# Designing a minibinder for a STAS-like domain protein

The starting design is a 66-residue minibinder that lays two helices against a mostly helical surface of its target, a STAS-like domain-containing protein from Xanthomonadaceae.

Target sequence: MNKTYSIEETDLASRASAAALRNEVEDVLRSGHVVLDFKSVLSVSESYADEFFGVLIEHYSIAWVFGRLQVIGTSPEVVRTIRKAIRYRLELAERRRSRDVVLCEVKDAVRQHVAAFA

Starting design: MSDTEFFAELMLILLEELKELGISREDAIELKEMFEEAKKIFGDDSPPFQEVLRMIDEMIEENEEE

Folding the sequences together gives this model.
């Protein structure tokens, strides 16, 4: 199952709203691919970014998530906030990661993303 | 604007970690080949994708002697 979500809200700030969307998107990710279109989004709070992207990556992995999920239409400021949330979650777990694990994750993410969205 | 710009930004997070951890020149060359192929397939010349390739080039240069 493949689905495109066009985010109509301009300011994404609520953890409850983030969790609701994450649960919906996650159900699709388990059996298909998702495109999230952020063209109308002007701002994302750190809390929203953490609840949506941070939690998702913690439950799975960057390779699993971004091999199945494509985000388009983001502004540089929104990207920076999302990157910060993701980096925070990776740093919380990072003391247990080796070079080989991280290398494999990069390779898997590229392979899956190409296969899914090429 | 490329459909893969966001993906490239996320790969920079992992590549920064790899640079600190250190990888062999052979692994860095393999990563370069994979991202060059992805760039060709997606037609992505965006700044984040360029930065991915630049960072990998730095890893190759830092490990010229193996």
């Amino acid at each position: 199952m493949n689905k495109t979500y066009s985010i109509e809200e301009t300011d994404l700030a609520s953890r409850a709203s983030a969790a609701a969307l994450r649960n919906e998107v996650e159900d699709v990710l388990r059996s298909g691919h998702v495109v999230l279109d952020f063209k109308s989004v002007l701002s994302v709070s750190e809390s929203y970014a953490d609840e949506f992207f941070g939690v998702l990556i913690e439950h799975y992995s960057i390779a699993w998530v971004f091999g199945r999920l494509q985000v388009i239409g983001t502004s540089p400021e929104v990207v920076r906030t999302i990157r910060k949330a993701i980096r925070y979650r990776l740093e919380l777990a990072e003391r247990r990661r080796s070079r080989d694990v991280v290398l494999c994750e990069v390779k898997d993410a590229v392979r899956q993303h190409v296969a899914a969205f090429a | 604007m490329s459909d893969t710009e966001f993906f490239a930004e996320l790969m920079l997070i992992l590549l920064e970690e790899l640079k600190e951890l250190g990888i062999s020149r052979e692994d860095a060359i393999e990563l370069k080949e994979m991202f060059e192929e992805a760039k060709k397939i997606f037609g992505d010349d965006s700044p984040p994708f360029q930065e991915v390739l630049r960072m990998i080039d730095e890893m190759i240069e830092e490990n010229e002697e193996e």

The binder's first helix places F6, F7, L10, I13 and L14 against a hydrophobic patch that includes target residues I62, F66, I82, I86 and V106. Alongside them, the binder's E9, E16 and E17 form salt bridges with the target's R83, R87 and R97, respectively. Its second helix follows the target from L103 to A118, chiefly through L31, M34, F35 and F42.

All structures and binding effects described here are computed predictions, not measurements. Each round makes a mutation in the current lead, the best design so far, and compares the result with it. Residues cited with numbers up to 42 belong to the binder, and those from 62 upward to the target.

## Round 1: G22E

G22E is level with the starting design by the score. Binder position 22 lies in the loop between the two helices, where glycine only grazes the target's R99. Glutamate does the same and forms no salt bridge, so the added charge appears to find no partner. The starting design remains the current lead.

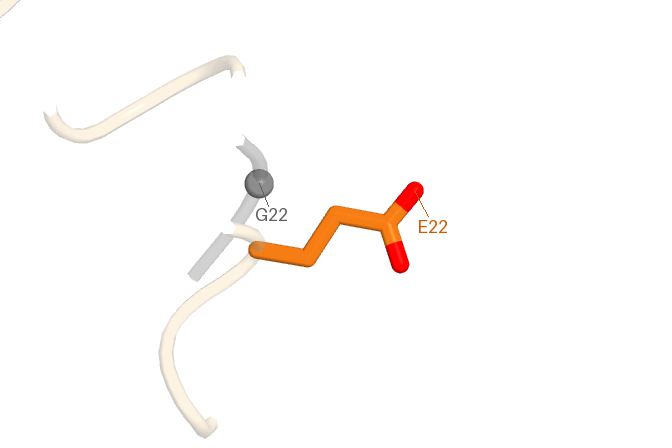
Close-up of G22E, with no target residue near enough to draw; close-ups show the old side chain in gray, the new one in orange and target residues in blue. Each close-up shows one of several predicted models, with close polar atoms joined by dashes; the discussion ignores those that don't recur across predictions.

## Round 2: A38Y

The score does not separate A38Y from the current lead. In the second helix, alanine hardly reaches the target's V110 and V114, while tyrosine rests against H113 and V114 and hydrogen-bonds to H113. Elsewhere, the binder's I41 gains V114, but F7 loses contact with F66. The gains and the loss may cancel, and alanine stays.

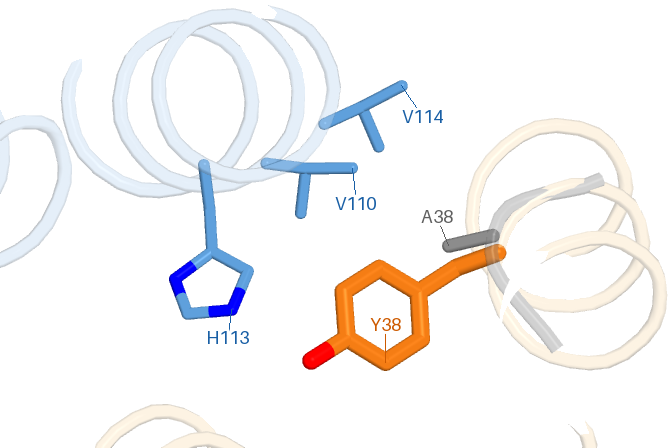
A38Y with target residues V110, H113 and V114.

## Round 3: L21K

L21K is superior by the score and becomes the current lead. Leucine, at the end of the first helix, lies against the target's R99 and V102. Lysine keeps those contacts and adds hydrogen bonds to the backbone of E94 and R97. It probably suits the site because its hydrocarbon stem can pack while its amino group reaches backbone carbonyls. The gain comes even though the binder's D3 loses its hydrogen bond to Q70 and I23 leaves R99.

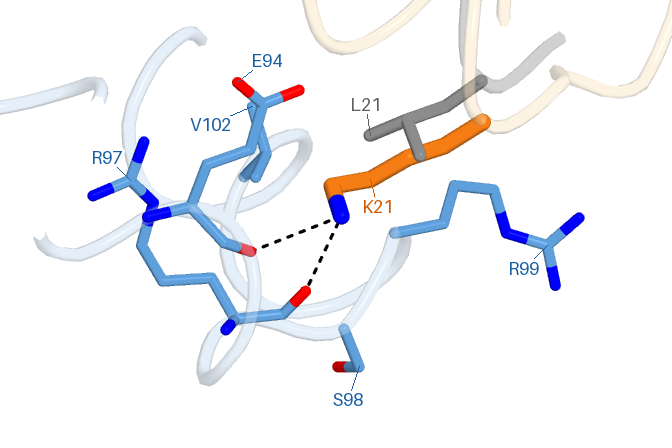
L21K with target residues E94, R97, S98, R99 and V102.

## Round 4: L10F

By the score, L10F is inferior to the current lead. Leucine in the first helix sits against the target's F66 and I86, and phenylalanine extends that reach to V79, I82 and R83. However, the binder's F7 loses F66, and E16 loses a salt bridge that it makes with R83 in the current lead. The ring may be too bulky to fit without disturbing its neighbors, so the mutation is dropped.

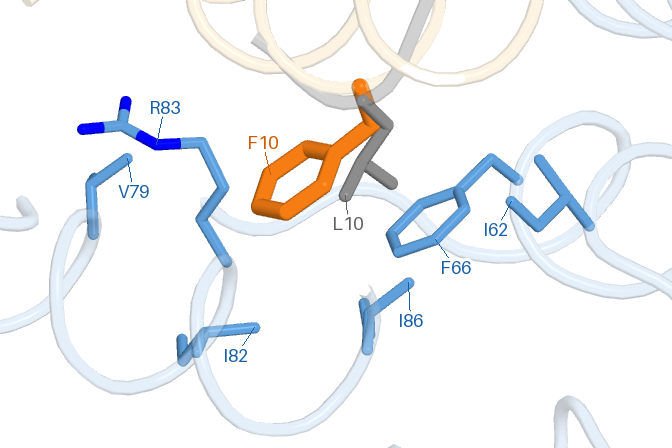
L10F with target residues I62, F66, V79, I82, R83 and I86.

## Round 5: L31K

L31K gives a design that is inferior by the score, and it is not kept. Leucine in the second helix contacts the target's L103 and K107, whereas lysine contacts L103 and V106. The salt bridge from the binder's E30 to K107 disappears, as does the one from E16 to R83. A positive charge is probably unwelcome among these hydrophobic side chains and so close to the target's own lysine.

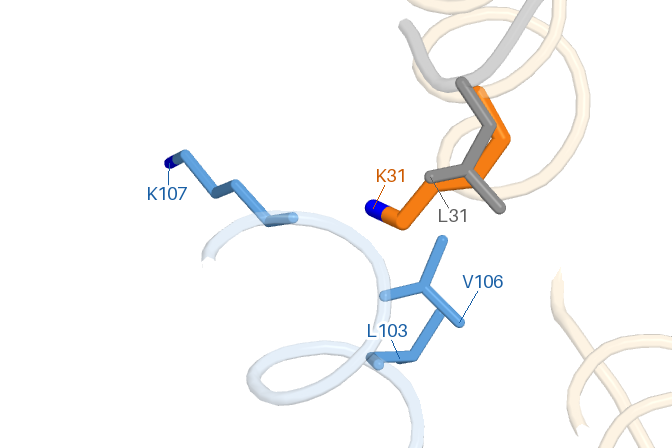
L31K with target residues L103, V106 and K107.

## Round 6: I13L

With I13L, the design is far superior by the score and takes over as the current lead. Both side chains reach from the first helix to the same target residues: R83, I86, R87 and L90. Elsewhere, the binder's D3 regains its hydrogen bond to Q70, while E16 loses its salt bridge to R83. These contacts do not explain so large a gain. Leucine generally favors helices more than isoleucine does, and its shape may also fit this surface better.

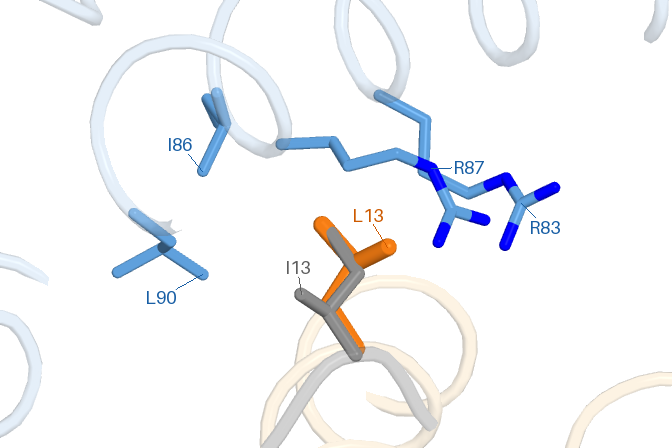
I13L with target residues R83, I86, R87 and L90.

## Round 7: S24K

S24K leaves the score about where it was and is not carried forward. Serine in the connecting loop only brushes the target's R99, and lysine makes no lasting contact with the target. This position seems too peripheral for the exchange to matter.

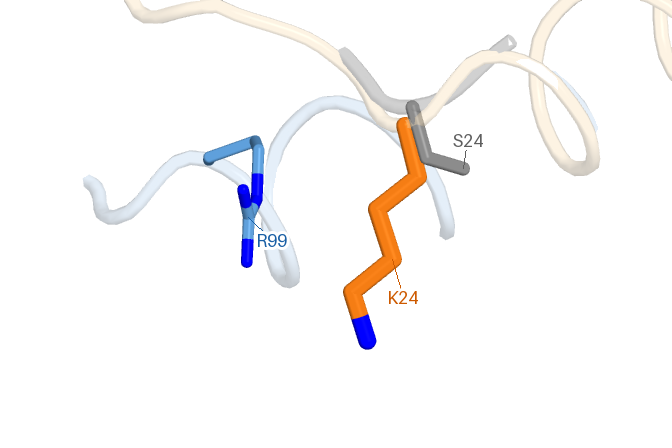
S24K with target residue R99.

## Round 8: L18F

The L18F variant is inferior by the score, so leucine stays. Leucine in the first helix rests on the target's V102 and L103. Phenylalanine keeps both and adds R99, while the binder's K21 gains contacts with R97 and S98 and E16 again pairs with R83. The added contacts do not account for the decline. One possibility is that a compact aliphatic side chain matches this spot better than a rigid ring.

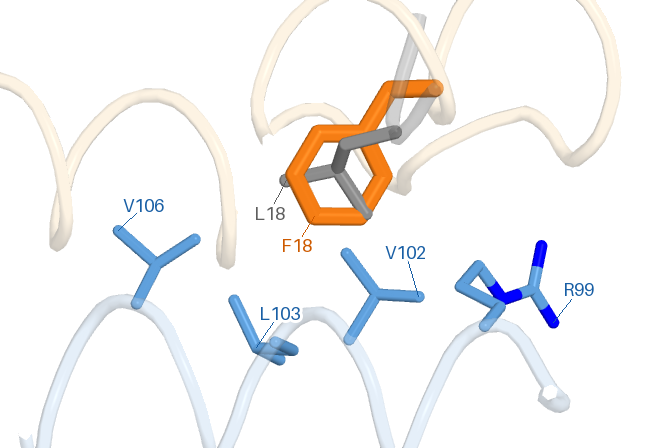
L18F with target residues R99, V102, L103 and V106.

## Round 9: L14A

L14A is far inferior by the score and is discarded. Leucine here reaches from the first helix to the target's I62, L90 and V106, but alanine only skims I62, V102 and V106. The binder's L13 shifts toward I62 and loses R87 and L90, and M11 loses A109. Shortening the side chain probably leaves a gap in the hydrophobic center of the interface that its neighbors cannot make up for.

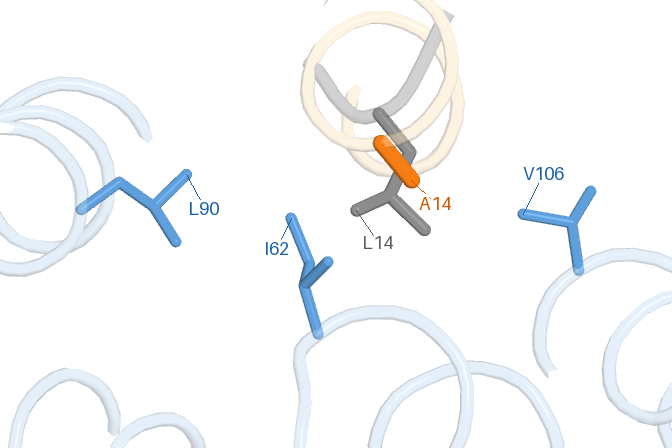
L14A with target residues I62, L90 and V106.

## Round 10: L10I

L10I is superior by the score, and the current lead now carries L10I/I13L/L21K. Leucine contacts the target's F66 and I86, while isoleucine keeps F66 and trades I86 for I62. The two side chains have the same size but branch at different points. Together with round 4, this suggests that position 10 rewards a well-placed aliphatic shape more than extra bulk.

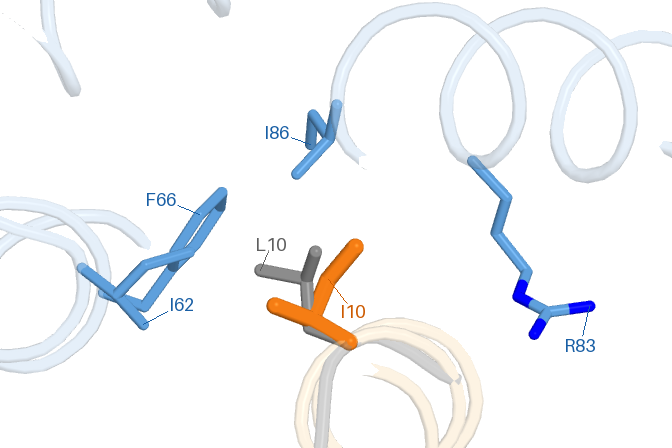
L10I with target residues I62, F66, R83 and I86.

## Round 11: L18E

By the score, L18E is far inferior, and the current lead is unchanged. Glutamate still lies against the target's V102 and L103, as leucine does, but it brings a negative charge close to E94. The binder's E17 also ends up near the like-charged E91, and I10 loses I62. A new salt bridge from K21 to E94 does not rescue the design. Repulsion and the cost of placing a carboxylate against hydrophobic residues are likely causes.

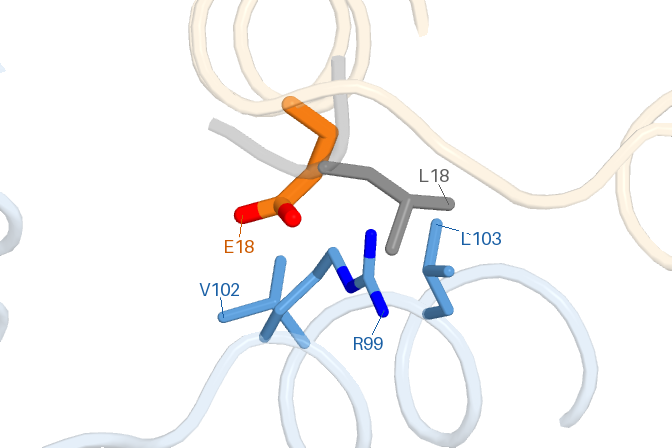
L18E with target residues R99, V102 and L103.

## Round 12: E9V

E9V is on a par with the current lead by the score and is not adopted. Glutamate in the first helix touches the target's V79 and R83 and forms a salt bridge with R83. Valine keeps both contacts without the charge pairing. That salt bridge therefore seems dispensable, at least when a hydrophobic side chain takes its place.

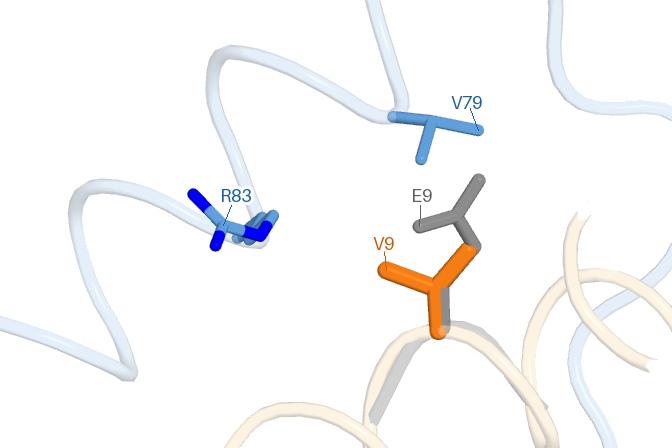
E9V with target residues V79 and R83.

## Round 13: D3G

The score shows little difference for D3G, so aspartate is retained. In the loop at the binder's N-terminus, D3 hydrogen-bonds through backbone to the target's Q70 and lies against I72. Glycine makes only glancing contacts, but the binder's M1 now forms backbone-to-backbone hydrogen bonds with G73 and T74 and touches V79. The terminus appears able to swap one attachment for another.

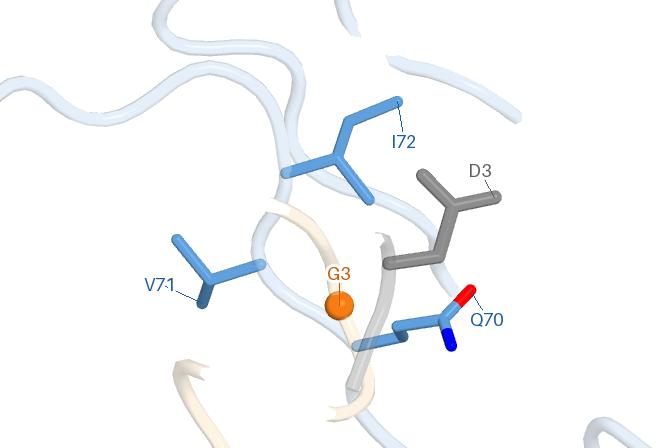
D3G with target residues Q70, V71 and I72.

## Round 14: K21D

K21D produces a design that is far inferior by the score, and lysine stays. Aspartate keeps only the contact with the target's R99, giving up V102 and the hydrogen bonds to the E94 and R97 backbone. Along the same helix, L14 loses E105 and L15 loses V106. Short and negatively charged, aspartate offers neither the packing that leucine and lysine share nor lysine's hydrogen-bond donor, which probably explains the size of the drop.

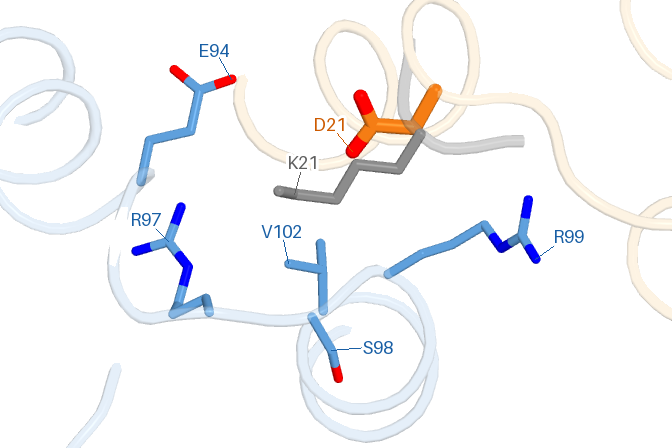
K21D with target residues E94, R97, S98, R99 and V102.

## Round 15: E17Q

E17Q and the current lead are roughly even by the score, and the lead stands. Glutamate in the first helix forms a salt bridge with the target's R97 and contacts V102, but it also presses against the like-charged E94. Glutamine makes only a hydrogen bond to R97, and the binder's L13 and L14 lose L90. Relief from repulsion may offset the weaker pairing and lost packing.

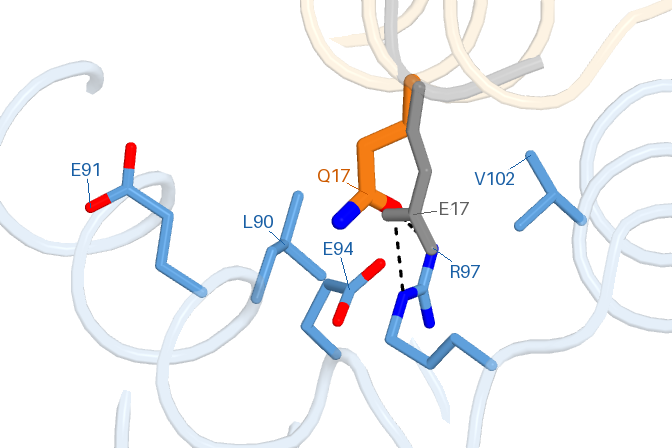
E17Q with target residues L90, E91, E94, R97 and V102.

## Round 16: L31R

L31R is far inferior by the score and is set aside. Arginine keeps leucine's contact with the target's L103 and adds a hydrogen bond to its backbone, but it loses K107. The binder's E30 also stops packing against K107, while L14 loses L90 and L15 loses V106. As with lysine in round 5, a long, positively charged side chain seems a poor substitute for leucine here.

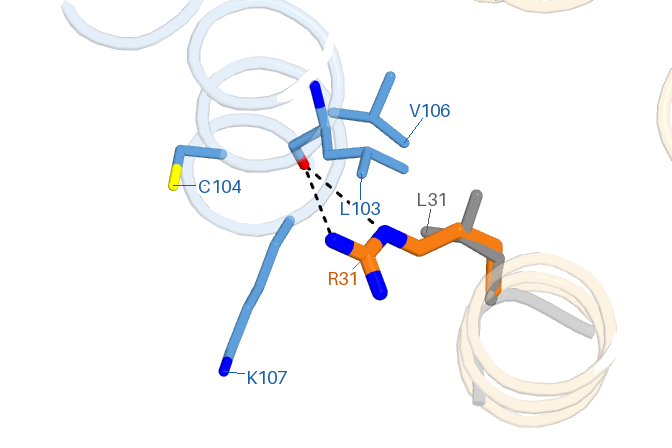
L31R with target residues L103, C104, V106 and K107.

## The final design

The best design overall is L10I/I13L/L21K. It is far superior to the starting design by the score, and its interface is predicted with confidence.

Final sequence: MSDTEFFAEIMLLLLEELKEKGISREDAIELKEMFEEAKKIFGDDSPPFQEVLRMIDEMIEENEEE

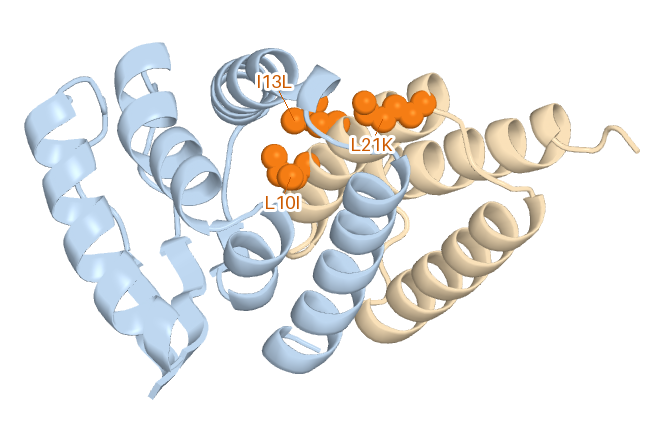
The whole final complex, with the target in pale blue, the binder in pale orange and the side chains that differ from the start as orange spheres.

## What this target wants from a binder

The predictions favor well-fitted aliphatic side chains along the first helix: isoleucine at 10 against the target's I62 and F66, leucine at 13 against I86 and L90, leucine at 14 against I62, L90 and V106, and leucine at 18 against V102 and L103. They also favor lysine at 21, within reach of the E94 and R97 backbone, and leucine at 31 in the second helix, beside L103 and K107. The binder's F6, F7, F35 and F42 add aromatic packing in the modelled complex, though their importance is untested.

The changes to avoid, according to the predictions, are phenylalanine at 10 or 18, shrinking 14 to alanine, an acidic residue at 18 or 21, and a basic residue at 31. The substitutions tried at 3, 9, 17, 22, 24 and 38 have little effect on predicted binding, even where they add or remove a hydrogen bond or salt bridge. Overall, the predictions favor a close hydrophobic fit and carefully placed charges over simply touching more of the target.